The binder covers a patch of a methylated-DNA--[protein]-cysteine S-methyltransferase from Arcobacteraceae, where exposed β-strands lie beside a helix and its neighbouring loops. The binder is a 64-residue miniprotein that meets this surface with its first and third helices. All structures and binding effects described here come from computation, with no experiment behind them.

Target sequence: MREYKAKTTDIITTTSFHTPLGELFAAASKKGIVMLSFLEKYTLQSKVDILKKTLDCEIIPVNSNEIFEVLKTQLEEYFNNKREAFDIPMQMVGTSFQIEVWKELLKIPYNQTMSYKQIATNIGNENASRAVAKAISQNIIPILIPCHRVISSTGDISGYNQGIQRKEFLLKLEQNDR

Starting binder: SDDEDLTDEELNAVKRIIALALILAKNMDPEDRKKVKEFVKKELKKMFKKSGLMIDILVDVYFN

Co-folded model of the target and the binder:
């Protein structure tokens, strides 16, 4: 569950910019990056609707600001194989279970993968692989929270809320096959 | 770039125009706000001569 702030009128700044995977939409609060999504009609709208409802906020487009300049720089370095880990504040917005799962994803190193079952085991609930997979699919800050690094125990790429082709690209990018 | 992608400069202009349109539409009822949304889409597509998928997505996310 998000940390509820019923009395705050949170202003969420947003921007969009080009990446090798397409146009990326980013949202930030005072606490950090709260959302990333590629410009896909239904995926973006769904994530924005959830964000606005959960934070009870308004979104405002900006061309840039301090945190978005950091984000653009680090993503440029990442896509050019010059950065393996991100150093940018994030605000995770989700249920307690979602946040627990996403924190485990952050521990997966660059160019490494884990299975859904391994993630479930690491959070102390080895029988929760389906619930873990759902929480992973609901990641609203992809790339920074590396849900693309989770694959099946047989090595199959099972899906990605930003499109399976982007997941394949990110996995190949981290192998330096690009 | 091609017709479907906005340059960084064009994207910055789109974002500024959307921001201004939101200010102007702040107190409109839903029907008038919807008319502003569709007008902004039309004029941005005309201004940049683009197919407008990105414009549609961005305008919708702020006006919906």
């Amino acid at each position: 569950m998000r940390e509820y702030k019923a009395k705050t009128t949170d202003i969420i700044t947003t921007t969009s910019f080009h990446t090798p995977l397409g146009e990326l939409f980013a949202a930030a609060s005072k606490k950090g990056i709260v959302m990333l999504s590629f410009l896909e009609k239904y995926t973006l709208q769904s994530k924005v609707d959830i964000l606005k409802k959960t934070l009870d906020c308004e979104i405002i487009p900006v061309n840039s600001n301090e945190i978005f300049e950091v984000l653009k720089t680090q993503l440029e370095e990442y896509f050019n194989n010059k950065r393996e880990a991100f150093d940018i504040p994030m605000q995770m917005v989700g249920t307690s279970f979602q946040i627990e799962v996403w924190k485990e994803l952050l521990k997966i190193p660059y160019n490494q993968t884990m299975s859904y079952k391994q993630i479930a085991t690491n959070i102390g609930n080895e029988n929760a692989s389906r619930a873990v997979a759902k929480a992973i699919s609901q990641n609203i800050i992809p790339i920074l929270i590396p849900c693309h690094r989770v694959i099946s125990s047989t090595g199959d790429i099972s899906g990605y809320n930003q499109g399976i082709q982007r997941k394949e690209f990110l996995l190949k990018l981290e192998q330096n096959d690009r | 770039s091609d017709d479907e992608d906005l340059t960084d400069e064009e994207l910055n202009a789109v974002k500024r125009i959307i921001a201004l349109a939101l200010i102007l539409a702040k107190n409109m009822d839903p029907e008038d706000r919807k008319k502003v949304k569709e007008f902004v889409k039309k004029e941005l597509k005309k201004m940049f001569k683009k197919s407008g998928l990105m414009i549609d997505i961005l305008v919708d996310v702020y006006f919906n």

Residues belong to the binder unless marked as the target's. Each mutant is made from, and compared with, the parent sequence, meaning the best design up to that point.

## Mutant 1: M54R and V61N

Both edits fall in helix 3. M54 rests against target E23 and L39, and V61 against target F25, L44 and V48. The mutant ranks far worse, and no reliable complex is modelled. Polar asparagine may suit the hydrophobic surroundings of position 61 poorly, though the arginine could also contribute.

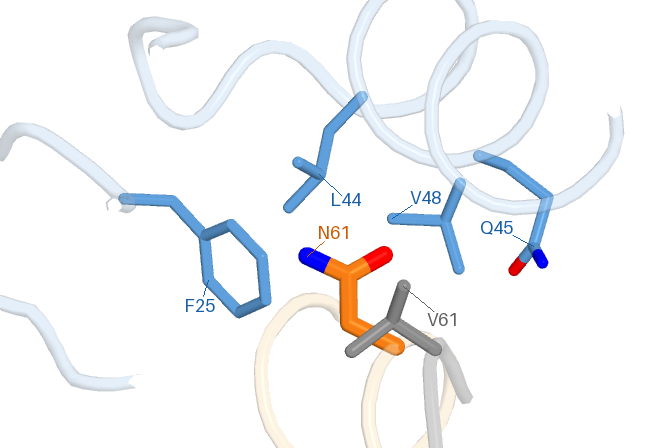
V61N, overlaid on the parent's pose near target F25, L44, Q45 and V48, with the old side chain gray, the new one orange and target residues blue. Dashes in these pictures mark polar contacts in a single prediction; the discussion ignores those that don't recur across predictions.

## Mutant 2: L11H and R16L

In helix 1, L11 lies against target S16, while R16 only grazes target N63. Predicted binding is much weaker, with no dependable pose. The modest original contacts do not explain so large a loss, and neither edit can be singled out.

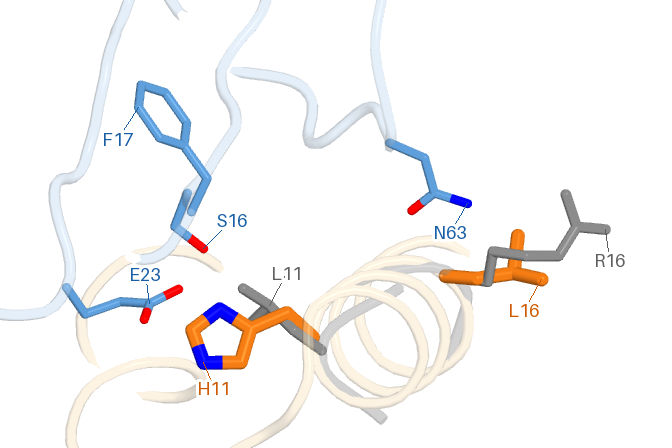
R16L and L11H, overlaid on the parent's pose near target S16, F17, E23 and N63.

## Mutant 3: V61A

This edit shortens the side chain nestled among target F25, L44 and V48. The mutant is expected to be a far weaker binder and finds no convincing placement. Because the edit stands alone, the loss traces to position 61. Alanine probably cannot fill the space that valine's branched side chain occupies.

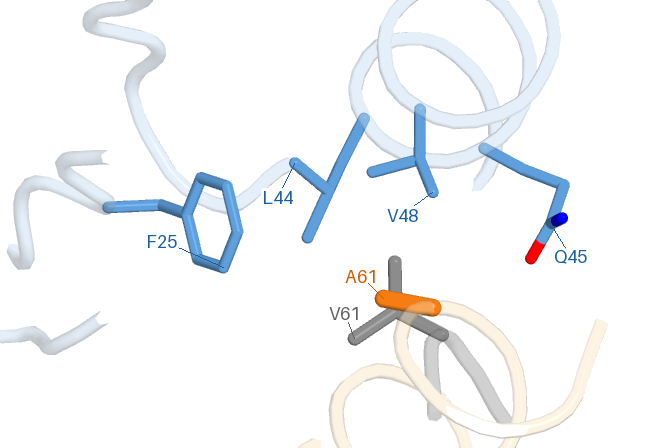
V61A with target F25, L44, Q45 and V48.

## Mutant 4: L11Y and V61H

Aromatic rings replace L11, which touches target S16, and V61, which touches target F25, L44 and V48. The pair ranks far worse and leaves the pose uncertain. Histidine is larger and more polar than valine and plausibly fits badly, although the tyrosine's effect cannot be separated.

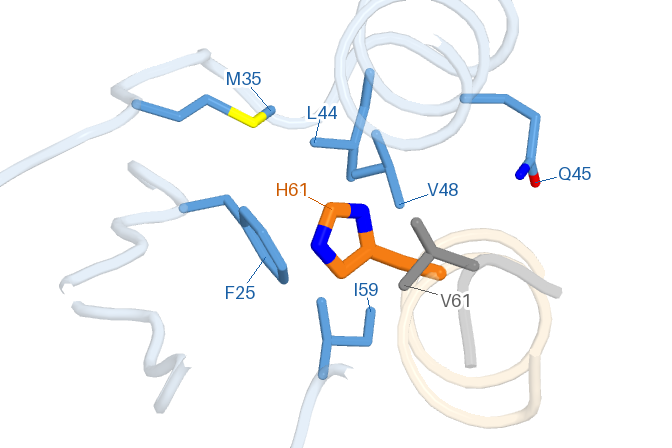
V61H, overlaid on the parent's pose near target F25, M35, L44, Q45, V48 and I59.

## Mutant 5: V61A and Y62F

V61, beside target F25, L44 and V48, again becomes alanine. Its neighbour Y62 hydrogen-bonds to target T14 and packs against target T14, F25, I59 and P61. Predicted binding is far weaker, without a trustworthy pose. V61A does this unaided, so the result says little about Y62F beyond its failure to compensate.

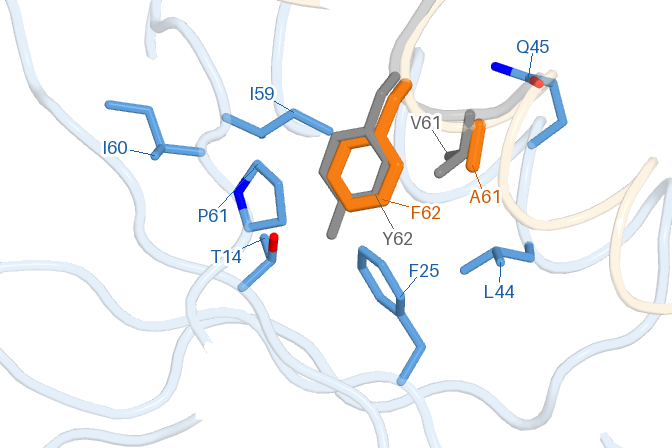
Y62F and V61A, overlaid on the parent's pose near target T14, F25, L44, Q45, I59, I60 and P61.

## Mutant 6: K15N

K15 in helix 1 hydrogen-bonds to target T15 and the backbone of target S16, and leans on target P61 and N63. The mutant ranks better and becomes the parent sequence.

N15 keeps the contact with target P61 and hydrogen-bonds to the backbone of target V62. A short amide may hold this bond with less loss of freedom than a long, flexible lysine. Elsewhere, D5 now touches target H18 and E23, bringing two negative charges close together.

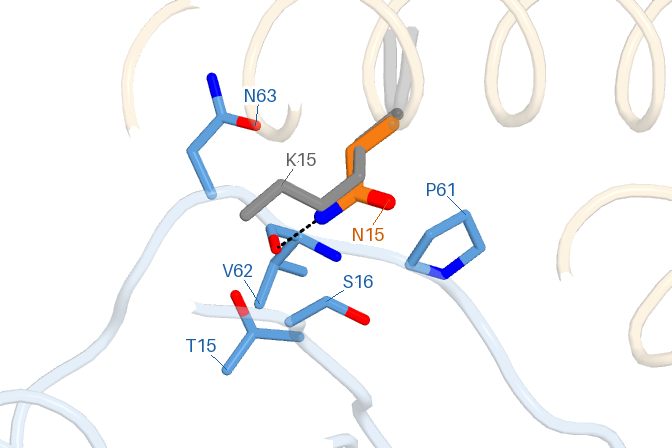
K15N with target T15, S16, P61, V62 and N63.

## Mutant 7: M54Q and Y62F

M54 contacts target E23 and L39. Y62 lies across target T14, F25, I59 and P61, with a hydrogen bond to target T14. Predicted binding is stronger, and both edits pass into the parent sequence.

Q54 retains methionine's partners. F62 keeps the ring's packing without the hydrogen bond, while D5 leaves target H18. The hydroxyl therefore seems dispensable, and glutamine may be a more comfortable neighbour for a glutamate, but the gain belongs to the pair.

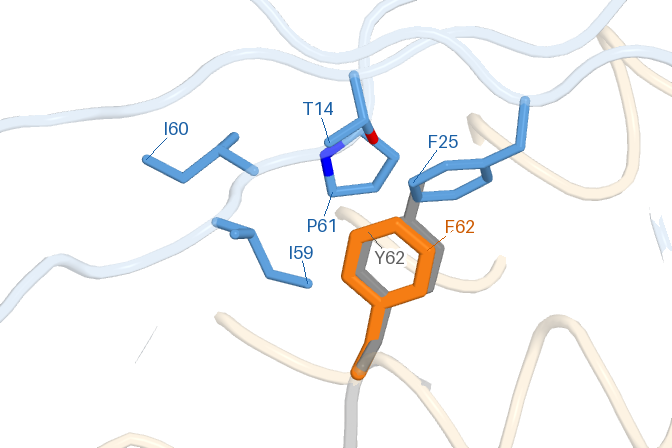
Y62F with target T14, F25, I59, I60 and P61.

## Mutant 8: L11P and I18L

In the current parent, L11 touches target S16, F17 and E23, and I18 sits against target P61. This mutant is expected to be a much weaker binder.

P11 contacts target H18 and E23, and L18 hardly reaches target P61. N15 also loses its packing on target P61, and D5 parts from target E23. Proline lacks the backbone NH that a helix needs, so it may distort helix 1, though the reshaped side chain at position 18 could share responsibility.

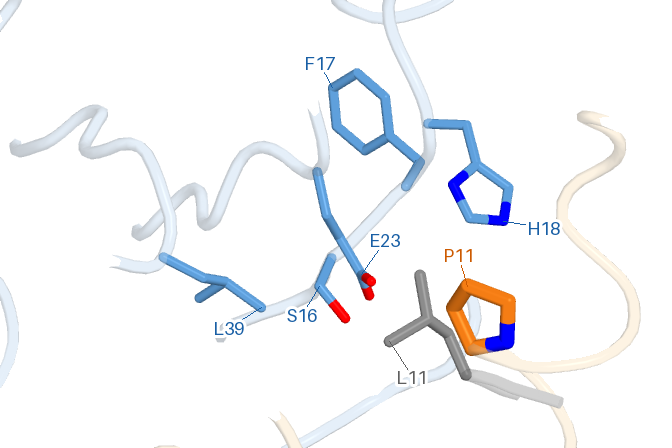
L11P with target S16, F17, H18, E23 and L39.

## Mutant 9: D5P and L24K

D5, in the loop before helix 1, presses against the like-charged target E23. L24 in helix 1 has no lasting contact with the target. The mutant ranks better, and both edits are carried forward.

P5 only brushes target E23, and K24 likewise makes no steady contact. Relief of charge repulsion is a likely reason, and a loop accommodates proline more readily than the interior of a helix does. An indirect contribution from L24K remains possible.

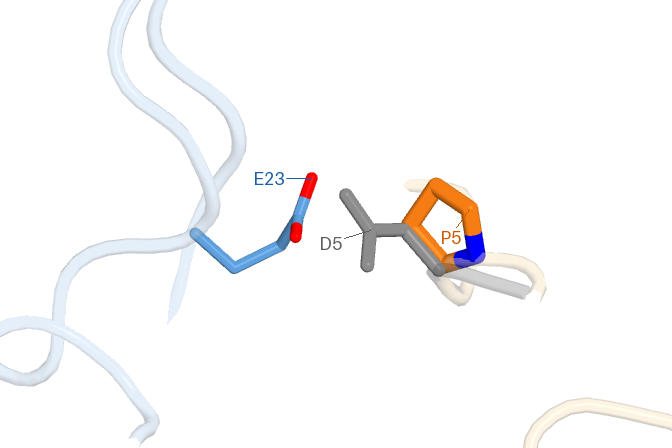
D5P with target E23.

## Mutant 10: D8Y and I57F

D8 in helix 1 packs against target F17 and H18 and hydrogen-bonds to the backbone of the latter. I57 in helix 3 rests on target E40 and K41. With both edits, predicted binding is far weaker and no pose is well supported. Tyrosine may be unable to reproduce the short backbone bond, or either ring may crowd the interface.

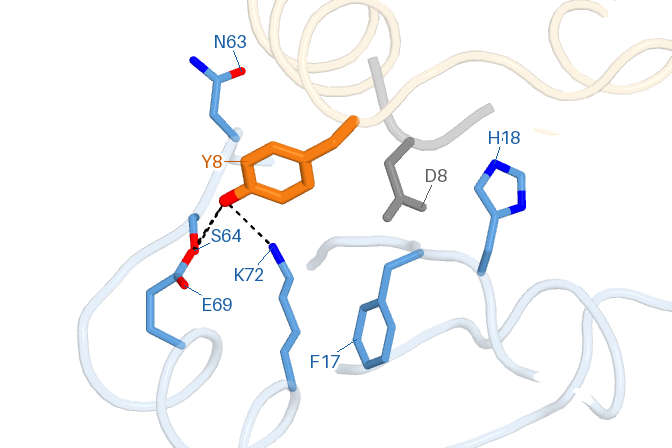
D8Y with target F17, H18, N63, S64, E69 and K72.

## Mutant 11: P5K and V61Y

P5 makes glancing contact with target E23, while V61 is surrounded by target F25, L44, Q45 and V48. The mutant ranks far worse, yielding no credible complex. Tyrosine is probably too bulky for the valine's niche. Smaller, larger and more polar replacements at position 61 have all accompanied large losses, although only alanine is tested alone.

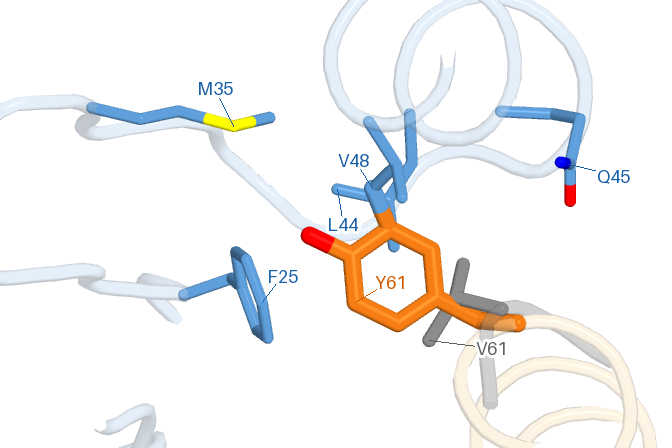
V61Y with target F25, M35, L44, Q45 and V48.

## Mutant 12: D8Q and K34D

D8 touches target F17 and H18 and bonds to the backbone of target H18. K34 in helix 2 makes no persistent target contact. The mutant is expected to be a stronger binder and becomes the parent sequence.

Q8 preserves the packing and hydrogen-bonds to the backbone of both target S16 and H18, while its own backbone also bonds to target H18. D34 stays clear of the target, and Q54 stops packing on target E23. Glutamine's amide can both donate and accept hydrogen bonds, which plausibly suits exposed strand backbone, but D8Q is not tested apart from K34D.

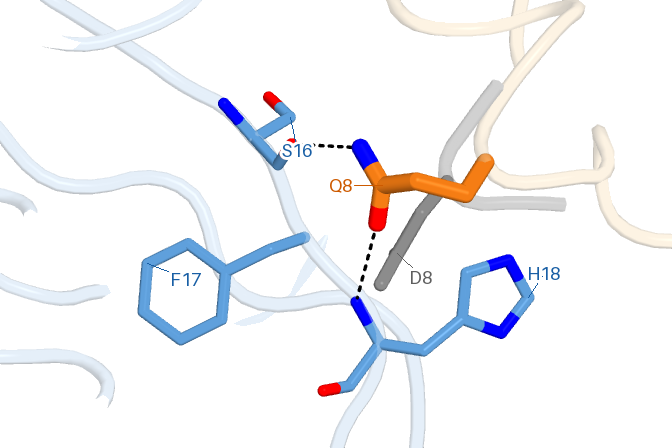
D8Q with target S16, F17 and H18.

## Mutant 13: Q8L and A19V

Q8 bonds to the backbone of target S16 and H18 and packs on target F17 and H18. Further along helix 1, A19 meets target P61. The result ranks far worse, with no reliable placement. Leucine cannot make glutamine's side-chain hydrogen bonds, and valine may be too large against the proline; either could account for the loss.

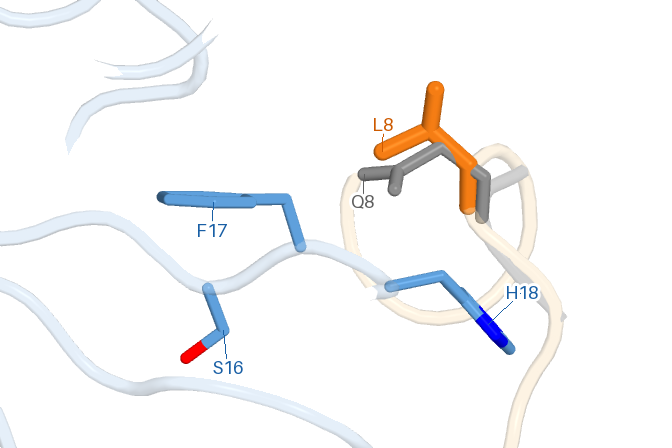
Q8L, overlaid on the parent's pose near target S16, F17 and H18.

## Mutant 14: N15L and K26H

N15 touches target P61 and bonds to the backbone of target V62, whereas K26 in helix 1 has no stable target partner. Predicted binding is much weaker, and the pose is unresolved. Leucine resembles asparagine in shape but cannot form its hydrogen bond, making N15L the likelier cause, though K26H is not excluded.

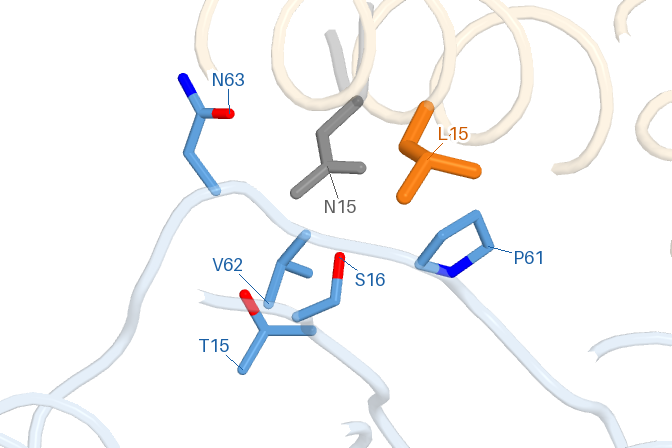
N15L with target T15, S16, P61, V62 and N63.

## Mutant 15: K26R and F62W

K26 has no regular contact with the target, while F62 spans target T14, F25, I59, I60 and P61. This combination is expected to be a far weaker binder.

The modelled binder adopts a different pose, with W62 against target Q138 and I140, and R26 touching target V93 and forming a salt bridge with target D10. Tryptophan may be too large for a site that accepts phenylalanine or tyrosine, although the arginine could also influence the move.

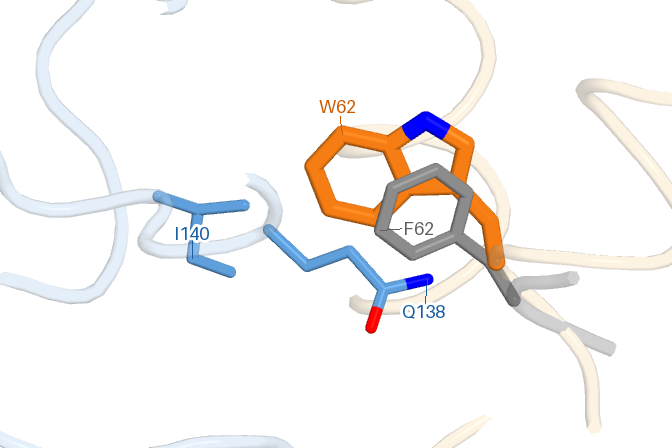
F62W near target Q138 and I140, with the parent binder overlaid on the mutant's pose.

## Mutant 16: I57R and D60S

In helix 3, I57 lies against target E40 and K41, and D60 skims target Q45. The mutant ranks far worse.

Neither new side chain holds a steady target contact, and the binder shifts. Q8 loses its bonds to target H18 and P5 leaves target E23, while L11 gains contact with target H18 and E23 and N15 bonds to the backbone of target T14. Losing isoleucine's compact packing, or placing a positive charge near target K41, may unseat helix 3; the role of D60S is unresolved.

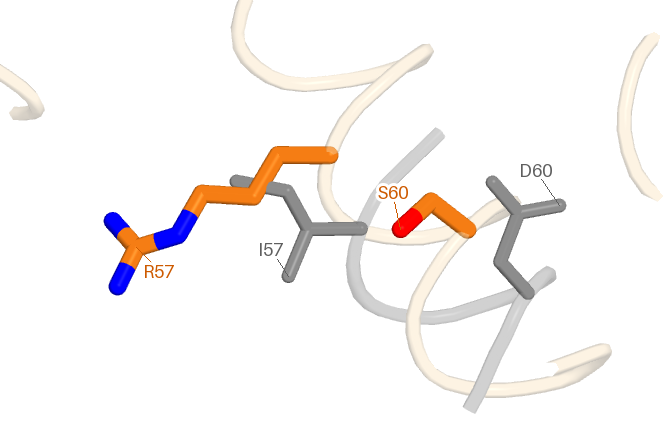
I57R and D60S, with the parent binder overlaid on the mutant's pose and no target residue near enough to draw.

## The resulting design

Mutant 12 is the best design overall. It carries D5P, D8Q, K15N, L24K, K34D, M54Q and Y62F, ranks far better than the starting binder, and has a confidently predicted interface.

Final binder: SDDEPLTQEELNAVNRIIALALIKAKNMDPEDRDKVKEFVKKELKKMFKKSGLQIDILVDVFFN

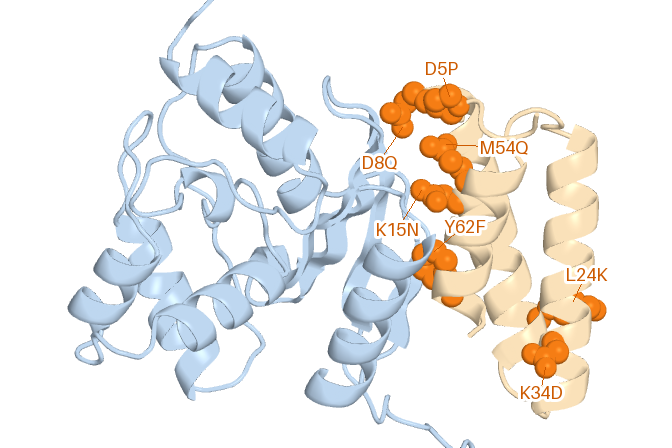
The final complex, with the target pale blue, the binder pale orange and side chains that differ from the start as orange spheres.

## What the predictions favor

On helix 3, the predictions favor a hydrophobic core of closely matched size. The clearest case is V61, against target F25, L44 and V48. Beside it, F62 covers target T14, F25 and I59 through P61, with no apparent need for a hydroxyl. L58 rests on target F25 and L39, and I57 on target E40 and K41. At the margin, polar Q54 hydrogen-bonds to target E23 in the final model.

On helix 1, they favor neutral amides that reach the target's backbone: Q8 for target S16 and H18, and N15 for target V62. L11 packs on target S16, and I18 and A19 on target P61.

The changes to avoid are shrinking V61 and, on the less certain evidence of paired edits, making position 61 polar or bulky, placing tryptophan at 62, replacing the amides at 8 and 15 with leucine, or substituting L11 or I57 with rings, proline or charge as tried here. An uncharged residue at position 5 also appears preferable to an acid beside target E23.